Researcher: The target is a Klebsiella glycosyltransferase family 2 protein: MCKVSVIVPVYNVEKYLPECIDSLLKQTFEDVEFIFVNDGSTDLSSNILEKYKELDQRIIIINKTNGGVVTTRPIGLKSATGQYIMFLDSDDTLPPNAIETMYSLANSNNCERLC

The starting nanobody, numbered sequentially along its chain, is: QVQLVESGGGLVQAGDSLRLSCAASGRTDDLHNIAWFRQAPGKEREFVAAITWSIDFPYYADSVRGRFTISKDNAKNTVNLRMNSLKSEDTAIYYCAAGSKSNRGGITSVNAYGYWGQGTQVTVSS

A model of the two together, with the target as the first chain:
Amino acid sequence: MCKVSVIVPVYNVEKYLPECIDSLLKQTFEDVEFIFVNDGSTDLSSNILEKYKELDQRIIIINKTNGGVVTTRPIGLKSATGQYIMFLDSDDTLPPNAIETMYSLANSNNCERLC
Amino acid sequence: QVQLVESGGGLVQAGDSLRLSCAASGRTDDLHNIAWFRQAPGKEREFVAAITWSIDFPYYADSVRGRFTISKDNAKNTVNLRMNSLKSEDTAIYYCAAGSKSNRGGITSVNAYGYWGQGTQVTVSS
């Protein structure tokens, strides 16, 4: 079990996926899993995901038949083990402190309610 | 049960090239990644480059991308770092590190690596 799960839907994004993954590998927050849900891509997206999984064991790949984002996010959520959930589009990137900032804010709010 | 021995460090001029080697021995069947880190005086260890043991897929820190090349020789259980266009800011002790398949740390984190070499000094003078 980790502190944050980042869910990334993937469909035919071979052009953008390396930059997306690179931004996740550079995050300052380490207690994180990266769940890529491959929605039946027909380009090199699947090959790219497998190569990066060999580099970083926090990467989790779920392959499914094409069904659009409506079917993809629930599958990622079902697999997630994180205390908190983030979604990221596969054509987008995160600044290096993004996950750390999100976790710090979310955890602070939970402490105030429980205290 | 994995030993890592670095070699190839030395004193060079800015703009020069240098080649570092990391020899891995012992129980290498559990290794997942081999990486280079470096530590300049007064600074934290920083990630330089990594390569997967099973496939030829390298990953580089932004500061060295395009100048450094990591490669492996499976027959010799060695990983090499070719450093081109060296700059004074590349001056550091360079450490070889190896991670096992059971580690949950990220590829750029020292926490992903359980085995470390002794380090080799690289000094780049202007």

Modeller: All the structures and binding effects here are computed predictions, not measurements.

Researcher: What does Tyr59→Val do in the binder's CDR2?

Modeller: It is predicted to diminish binding sharply. In the starting design, our reference, the tyrosine hydrogen-bonds to target Asp22 and rests against Asp22, Leu25 and Leu55. The mutant has no reliable pose, perhaps because valine is too short to span that patch.

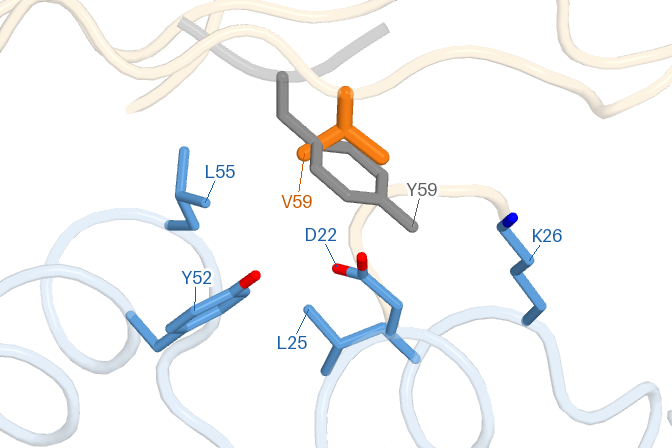
Binder Tyr59→Val, with the old side chain gray, the new one orange, and target residues including Asp22, Leu25 and Leu55 blue. Here and below, any dashes link polar atoms that lie close in one sampled model; the discussion ignores those that don't recur across predictions.

Researcher: And Tyr59→Met?

Modeller: That scores below the reference. Methionine reaches both target leucines and Lys26, which gains a hydrogen bond to the backbone of binder Tyr60. The Asp22 hydrogen bond disappears, though, suggesting that a flexible hydrophobic chain does only part of tyrosine's job.

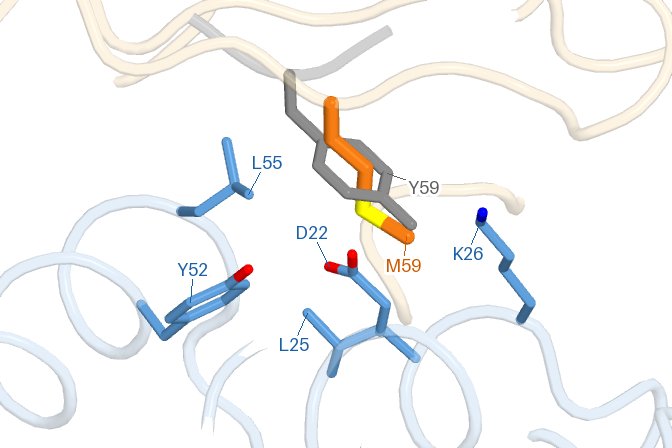
Binder Tyr59→Met with target Asp22, Leu25, Lys26 and Leu55.

Researcher: What about Phe57→Tyr in CDR2 with Ser109→Tyr in CDR3?

Modeller: The pair comes out far behind in the prediction, with no dependable placement. In the reference, Phe57 lies against target Lys51, Tyr52 and Leu55, while Ser109 hydrogen-bonds to target Glu30. Either change could be responsible.

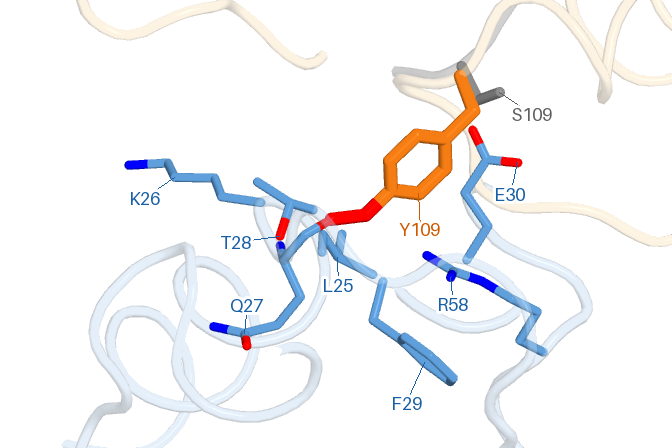
Binder Ser109→Tyr with target Thr28, Phe29 and Glu30.

Researcher: In CDR1, how do His32→Tyr and Asn33→Ala fare together?

Modeller: They are predicted to bind far worse, and the pose is uncertain. His32 and Asn33 originally hydrogen-bond to the target backbone at Glu54 and Leu55, respectively. Alanine's side chain cannot do that, and tyrosine may fit poorly, but their effects aren't separated.

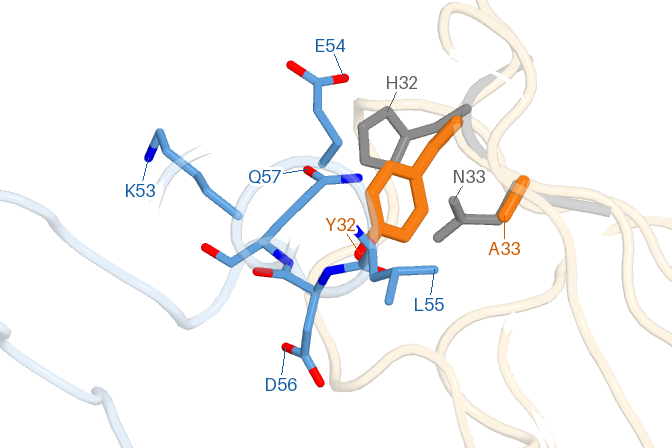
Binder His32→Tyr and Asn33→Ala, overlaid on the reference pose, with target Glu54, Leu55 and Gln57.

Researcher: Suppose CDR2 takes Ser54→Thr and Phe57→Asp.

Modeller: That scores far below the reference and yields no trustworthy pose. Ser54 had a hydrogen bond to target Glu54, which threonine might disturb. Replacing Phe57's ring with a charge beside target Leu55 is also a plausible cost, since burying a charge is unfavorable.

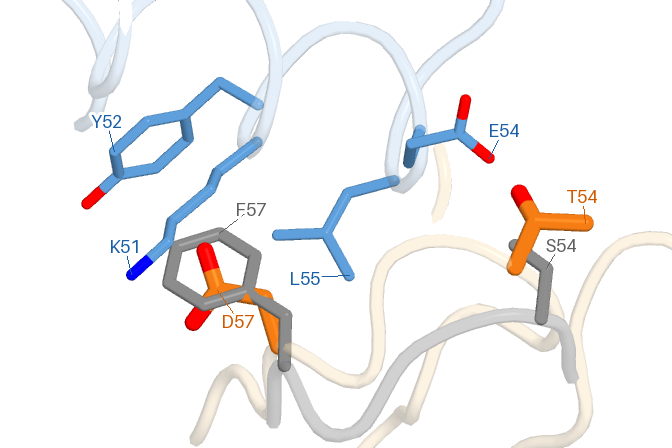
Binder Ser54→Thr and Phe57→Asp, overlaid on the reference pose, with target Lys51, Tyr52, Glu54 and Leu55.

Researcher: What happens with Tyr59→Ser?

Modeller: It is predicted to bind much worse, without a settled pose. Serine keeps a hydroxyl, but presumably cannot carry it out to target Asp22 or cover the neighboring leucines.

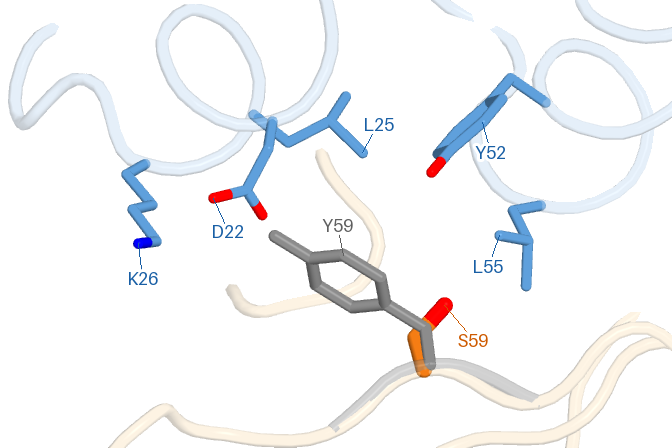
Binder Tyr59→Ser, overlaid on the reference pose, with target Asp22, Leu25 and Leu55.

Researcher: And Thr52→Trp, also in CDR2?

Modeller: This change is predicted to diminish binding greatly. Threonine sits against target Glu54 and Leu55, where a bulky double ring probably lacks room. No convincing pose emerges to confirm that.

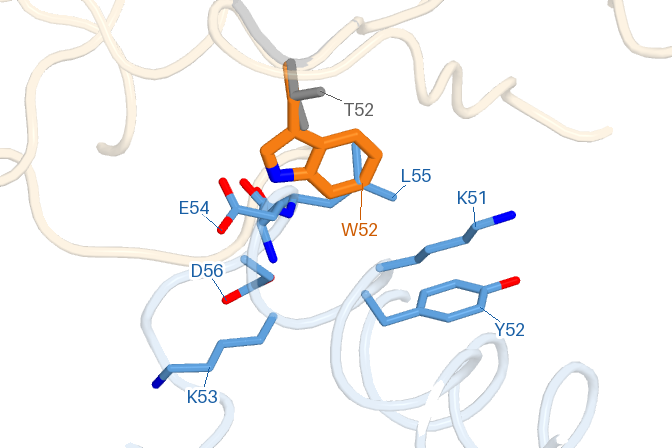
Binder Thr52→Trp, overlaid on the reference pose, with target Glu54 and Leu55.

Researcher: How about Thr52→Tyr with Ser109→Arg?

Modeller: The mutant scores far below the reference and cannot be placed reliably. Arginine could in principle pair with target Glu30, serine's partner. Crowding at binder position 52 would fit the tryptophan result, although neither change is isolated here.

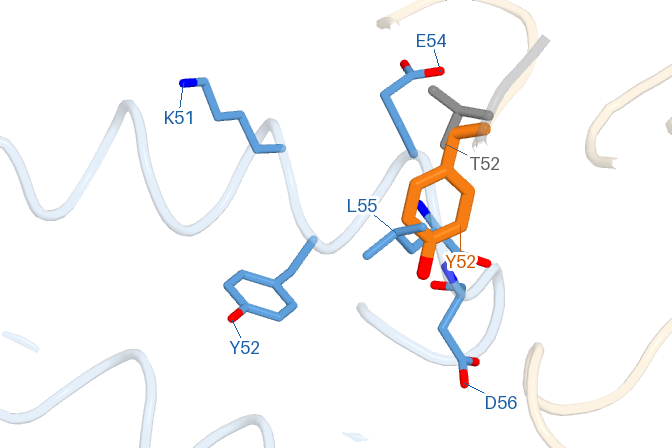
Binder Thr52→Tyr, overlaid on the reference pose, with target Glu54 and Leu55.

Researcher: What do His32→Ala in CDR1 and Gly99→Ile in CDR3 do?

Modeller: Together they are predicted to boost binding, and both enter the reference. The contacts don't explain why. Ala32 only grazes target Glu54, giving up histidine's hydrogen bond, and binder Lys101 loses its backbone hydrogen bond to target Gln57. Position 99 has no persistent target contact before or after. Neither change can take the credit alone.

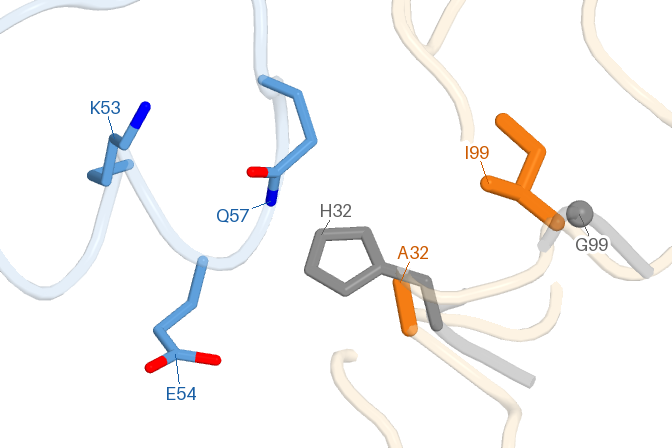
Binder His32→Ala and Gly99→Ile with target Lys53, Glu54 and Gln57.

Researcher: From there, what about Tyr59→His with Gly105→Asp in CDR3?

Modeller: They come out far behind in the prediction, leaving the pose unresolved. Reference Tyr59 touches target Tyr52 as well as its earlier partners, and Gly105 brushes target Asp56 and Arg58. Aspartate might crowd that spot or repel Asp56, but the histidine could also be responsible.

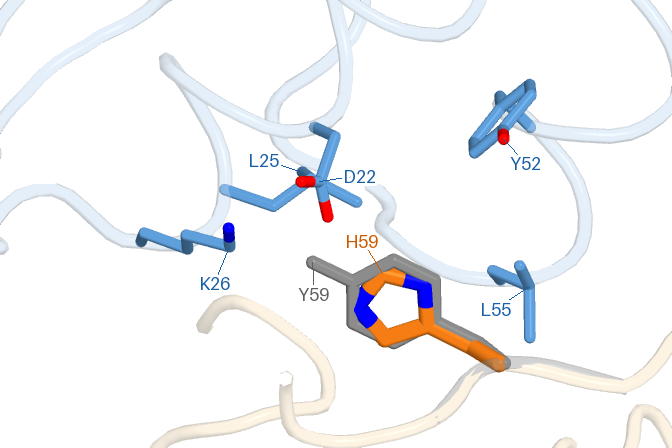
Binder Tyr59→His, overlaid on the reference pose, with target Asp22, Leu25, Tyr52 and Leu55.

Researcher: And Tyr59→His alone?

Modeller: It too is predicted to bind far worse. Histidine still touches target Asp22, Leu25 and Leu55, but loses the Asp22 hydrogen bond and the Tyr52 contact. Binder Arg65 also loses its salt bridge to Asp22. Tyrosine's combination of reach, ring and hydroxyl seems to matter.

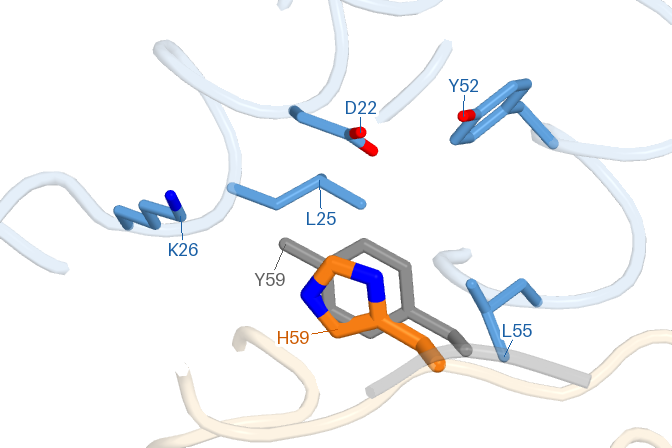
Binder Tyr59→His with target Asp22, Leu25, Tyr52 and Leu55.

Researcher: How does Thr108→Ile in CDR3 fare?

Modeller: It scores above the reference and is carried forward. Threonine's hydrogen bond to the backbone of target Leu25 gives way to packing against Lys26, and binder Asn33 gains packing against target Leu55. Lysine's long hydrocarbon stem may suit a hydrophobic neighbor well enough to repay the lost bond.

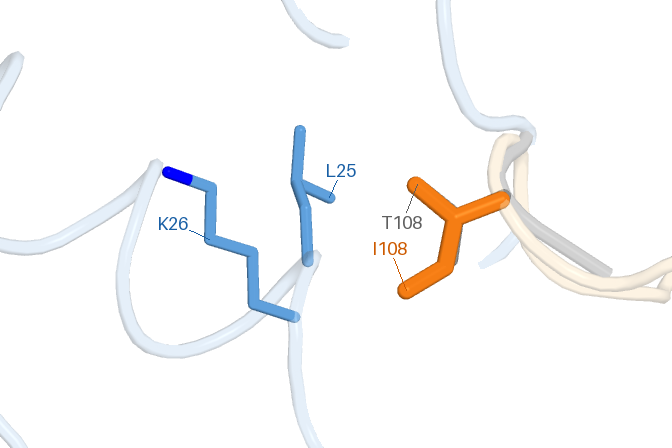
Binder Thr108→Ile with target Leu25 and Lys26.

Researcher: What about Phe57→Ala?

Modeller: That is predicted to diminish binding severely. Alanine only skims target Lys51 and Leu55 and misses Tyr52, probably leaving bare the helix surface that the ring covered.

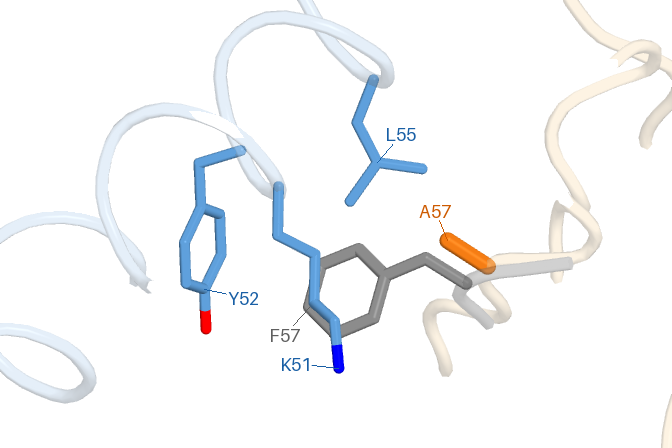
Binder Phe57→Ala with target Lys51, Tyr52 and Leu55.

Researcher: And Thr52→Ser?

Modeller: It scores about level with the reference, so threonine stays. Serine keeps the contact with target Leu55 but not Glu54, and binder Asn33 loses its packing against Leu55. Those contacts appear dispensable, and the position seems to tolerate shrinking far better than added bulk.

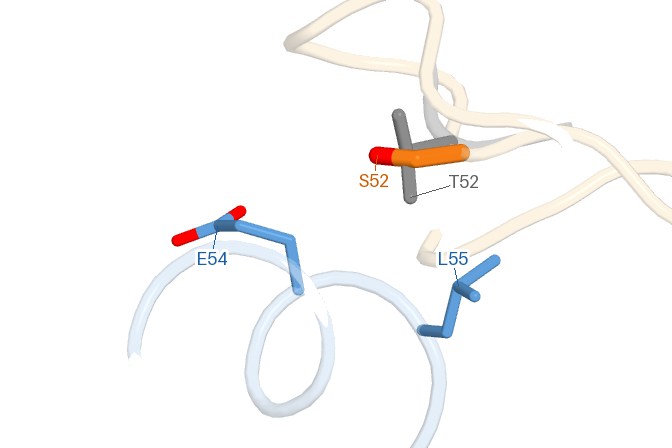
Binder Thr52→Ser with target Glu54 and Leu55.

Researcher: What does Asn111→Tyr do in CDR3?

Modeller: The mutant is predicted to bind about as well, and isn't kept. Asparagine hardly reaches target Glu30, and tyrosine finds no lasting partner, suggesting a peripheral position. Binder Asn33 and Ser109 lose packing against target Leu55 and Glu30, respectively, at no evident cost.

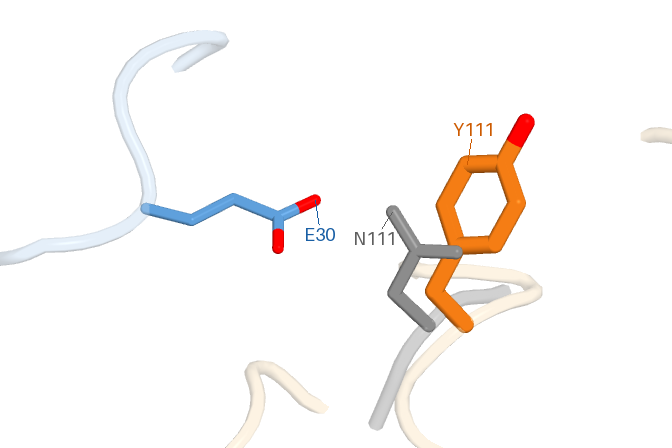
Binder Asn111→Tyr with target Glu30.

Researcher: Suppose CDR2 takes Ile55→Leu and Phe57→Met.

Modeller: That comes out far behind in the prediction. Binder position 55 keeps target Glu54 but loses Lys51, while position 57 keeps target Lys51 and Tyr52 but loses Leu55. Binder Asn33 and Ile107 also lose packing against target Leu55 and Asp56, respectively. Both replacements are hydrophobic, so shape probably matters, though their shares are unknown.

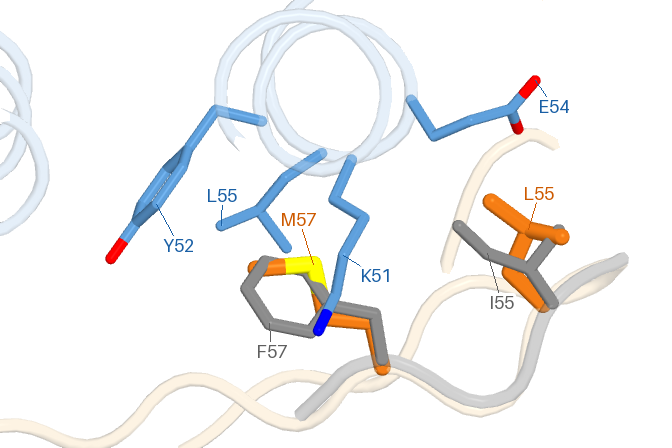
Binder Ile55→Leu and Phe57→Met with target Lys51, Tyr52, Glu54 and Leu55.

Researcher: How about Ser109→Phe?

Modeller: It is predicted to bind better and becomes the reference. Phenylalanine gives up the hydrogen bond to target Glu30 but lies against both Glu30 and Thr28, while binder Asn33 loses its packing against target Leu55. Broader coverage of this target loop may outweigh a bond for which water competes. The earlier tyrosine here came with another change, so it doesn't show that rings are unwelcome.

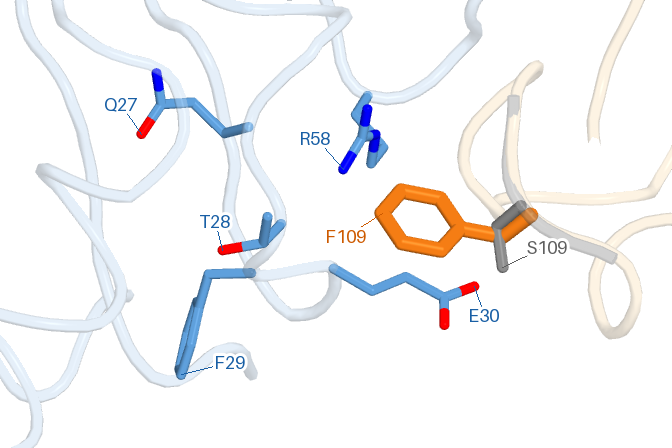
Binder Ser109→Phe with target Thr28 and Glu30.

Researcher: And Phe57→Leu?

Modeller: Leucine scores below the reference. It retains target Lys51 and Leu55 but loses Tyr52, suggesting that the flat ring is better shaped to reach across the patch.

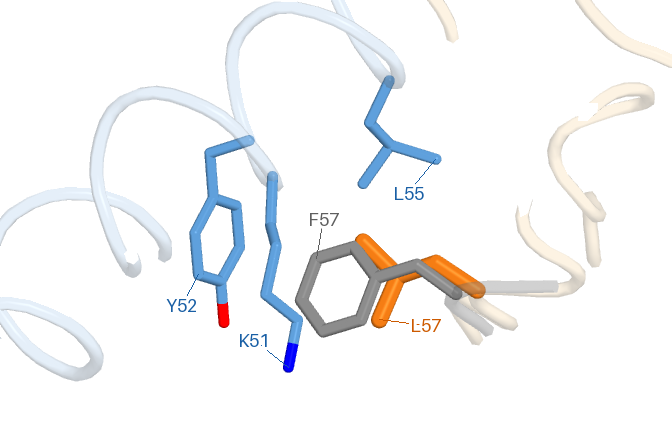
Binder Phe57→Leu with target Lys51, Tyr52 and Leu55.

Researcher: Which design is best overall?

Modeller: The one carrying His32→Ala, Gly99→Ile, Thr108→Ile and Ser109→Phe. It is predicted to bind far better than the start, with a confidently modelled interface. Its sequence is: QVQLVESGGGLVQAGDSLRLSCAASGRTDDLANIAWFRQAPGKEREFVAAITWSIDFPYYADSVRGRFTISKDNAKNTVNLRMNSLKSEDTAIYYCAAISKSNRGGIIFVNAYGYWGQGTQVTVSS

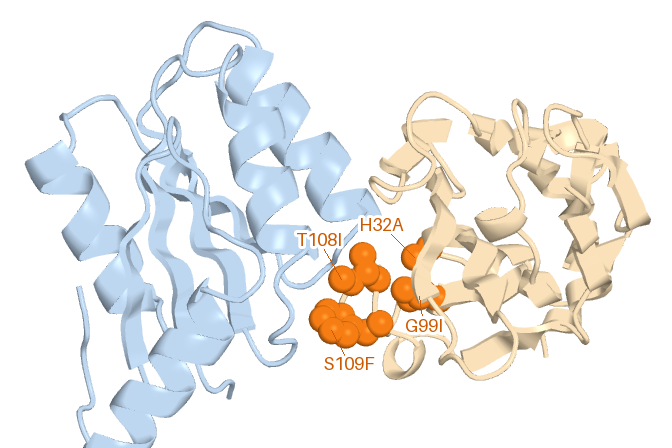
The whole final complex, with the target pale blue, the binder pale orange, and side chains that differ from the start as orange spheres.

Researcher: What does this target want from a binder?

Modeller: The predictions favor CDR2 aromatics over the target's helices: Phe57 against target Lys51, Tyr52 and Leu55, and Tyr59 covering target Leu25 and Leu55 while hydrogen-bonding to Asp22. Binder position 52 does best small, as threonine or serine. Binder Asn33, Ile55 and Ile107 surround this core, and framework Asp62 and Arg65 form salt bridges with target Lys26 and Asp22, though none of these is tested alone.

In CDR3, the predictions favor hydrophobic side chains, with Ile108 against target Lys26 and Phe109 over target Thr28 and Glu30. They also favor binder Ala32 and Ile99 as a pair, for unclear reasons. They argue against bulk at binder position 52, and against smaller or nonaromatic replacements for Phe57 and Tyr59.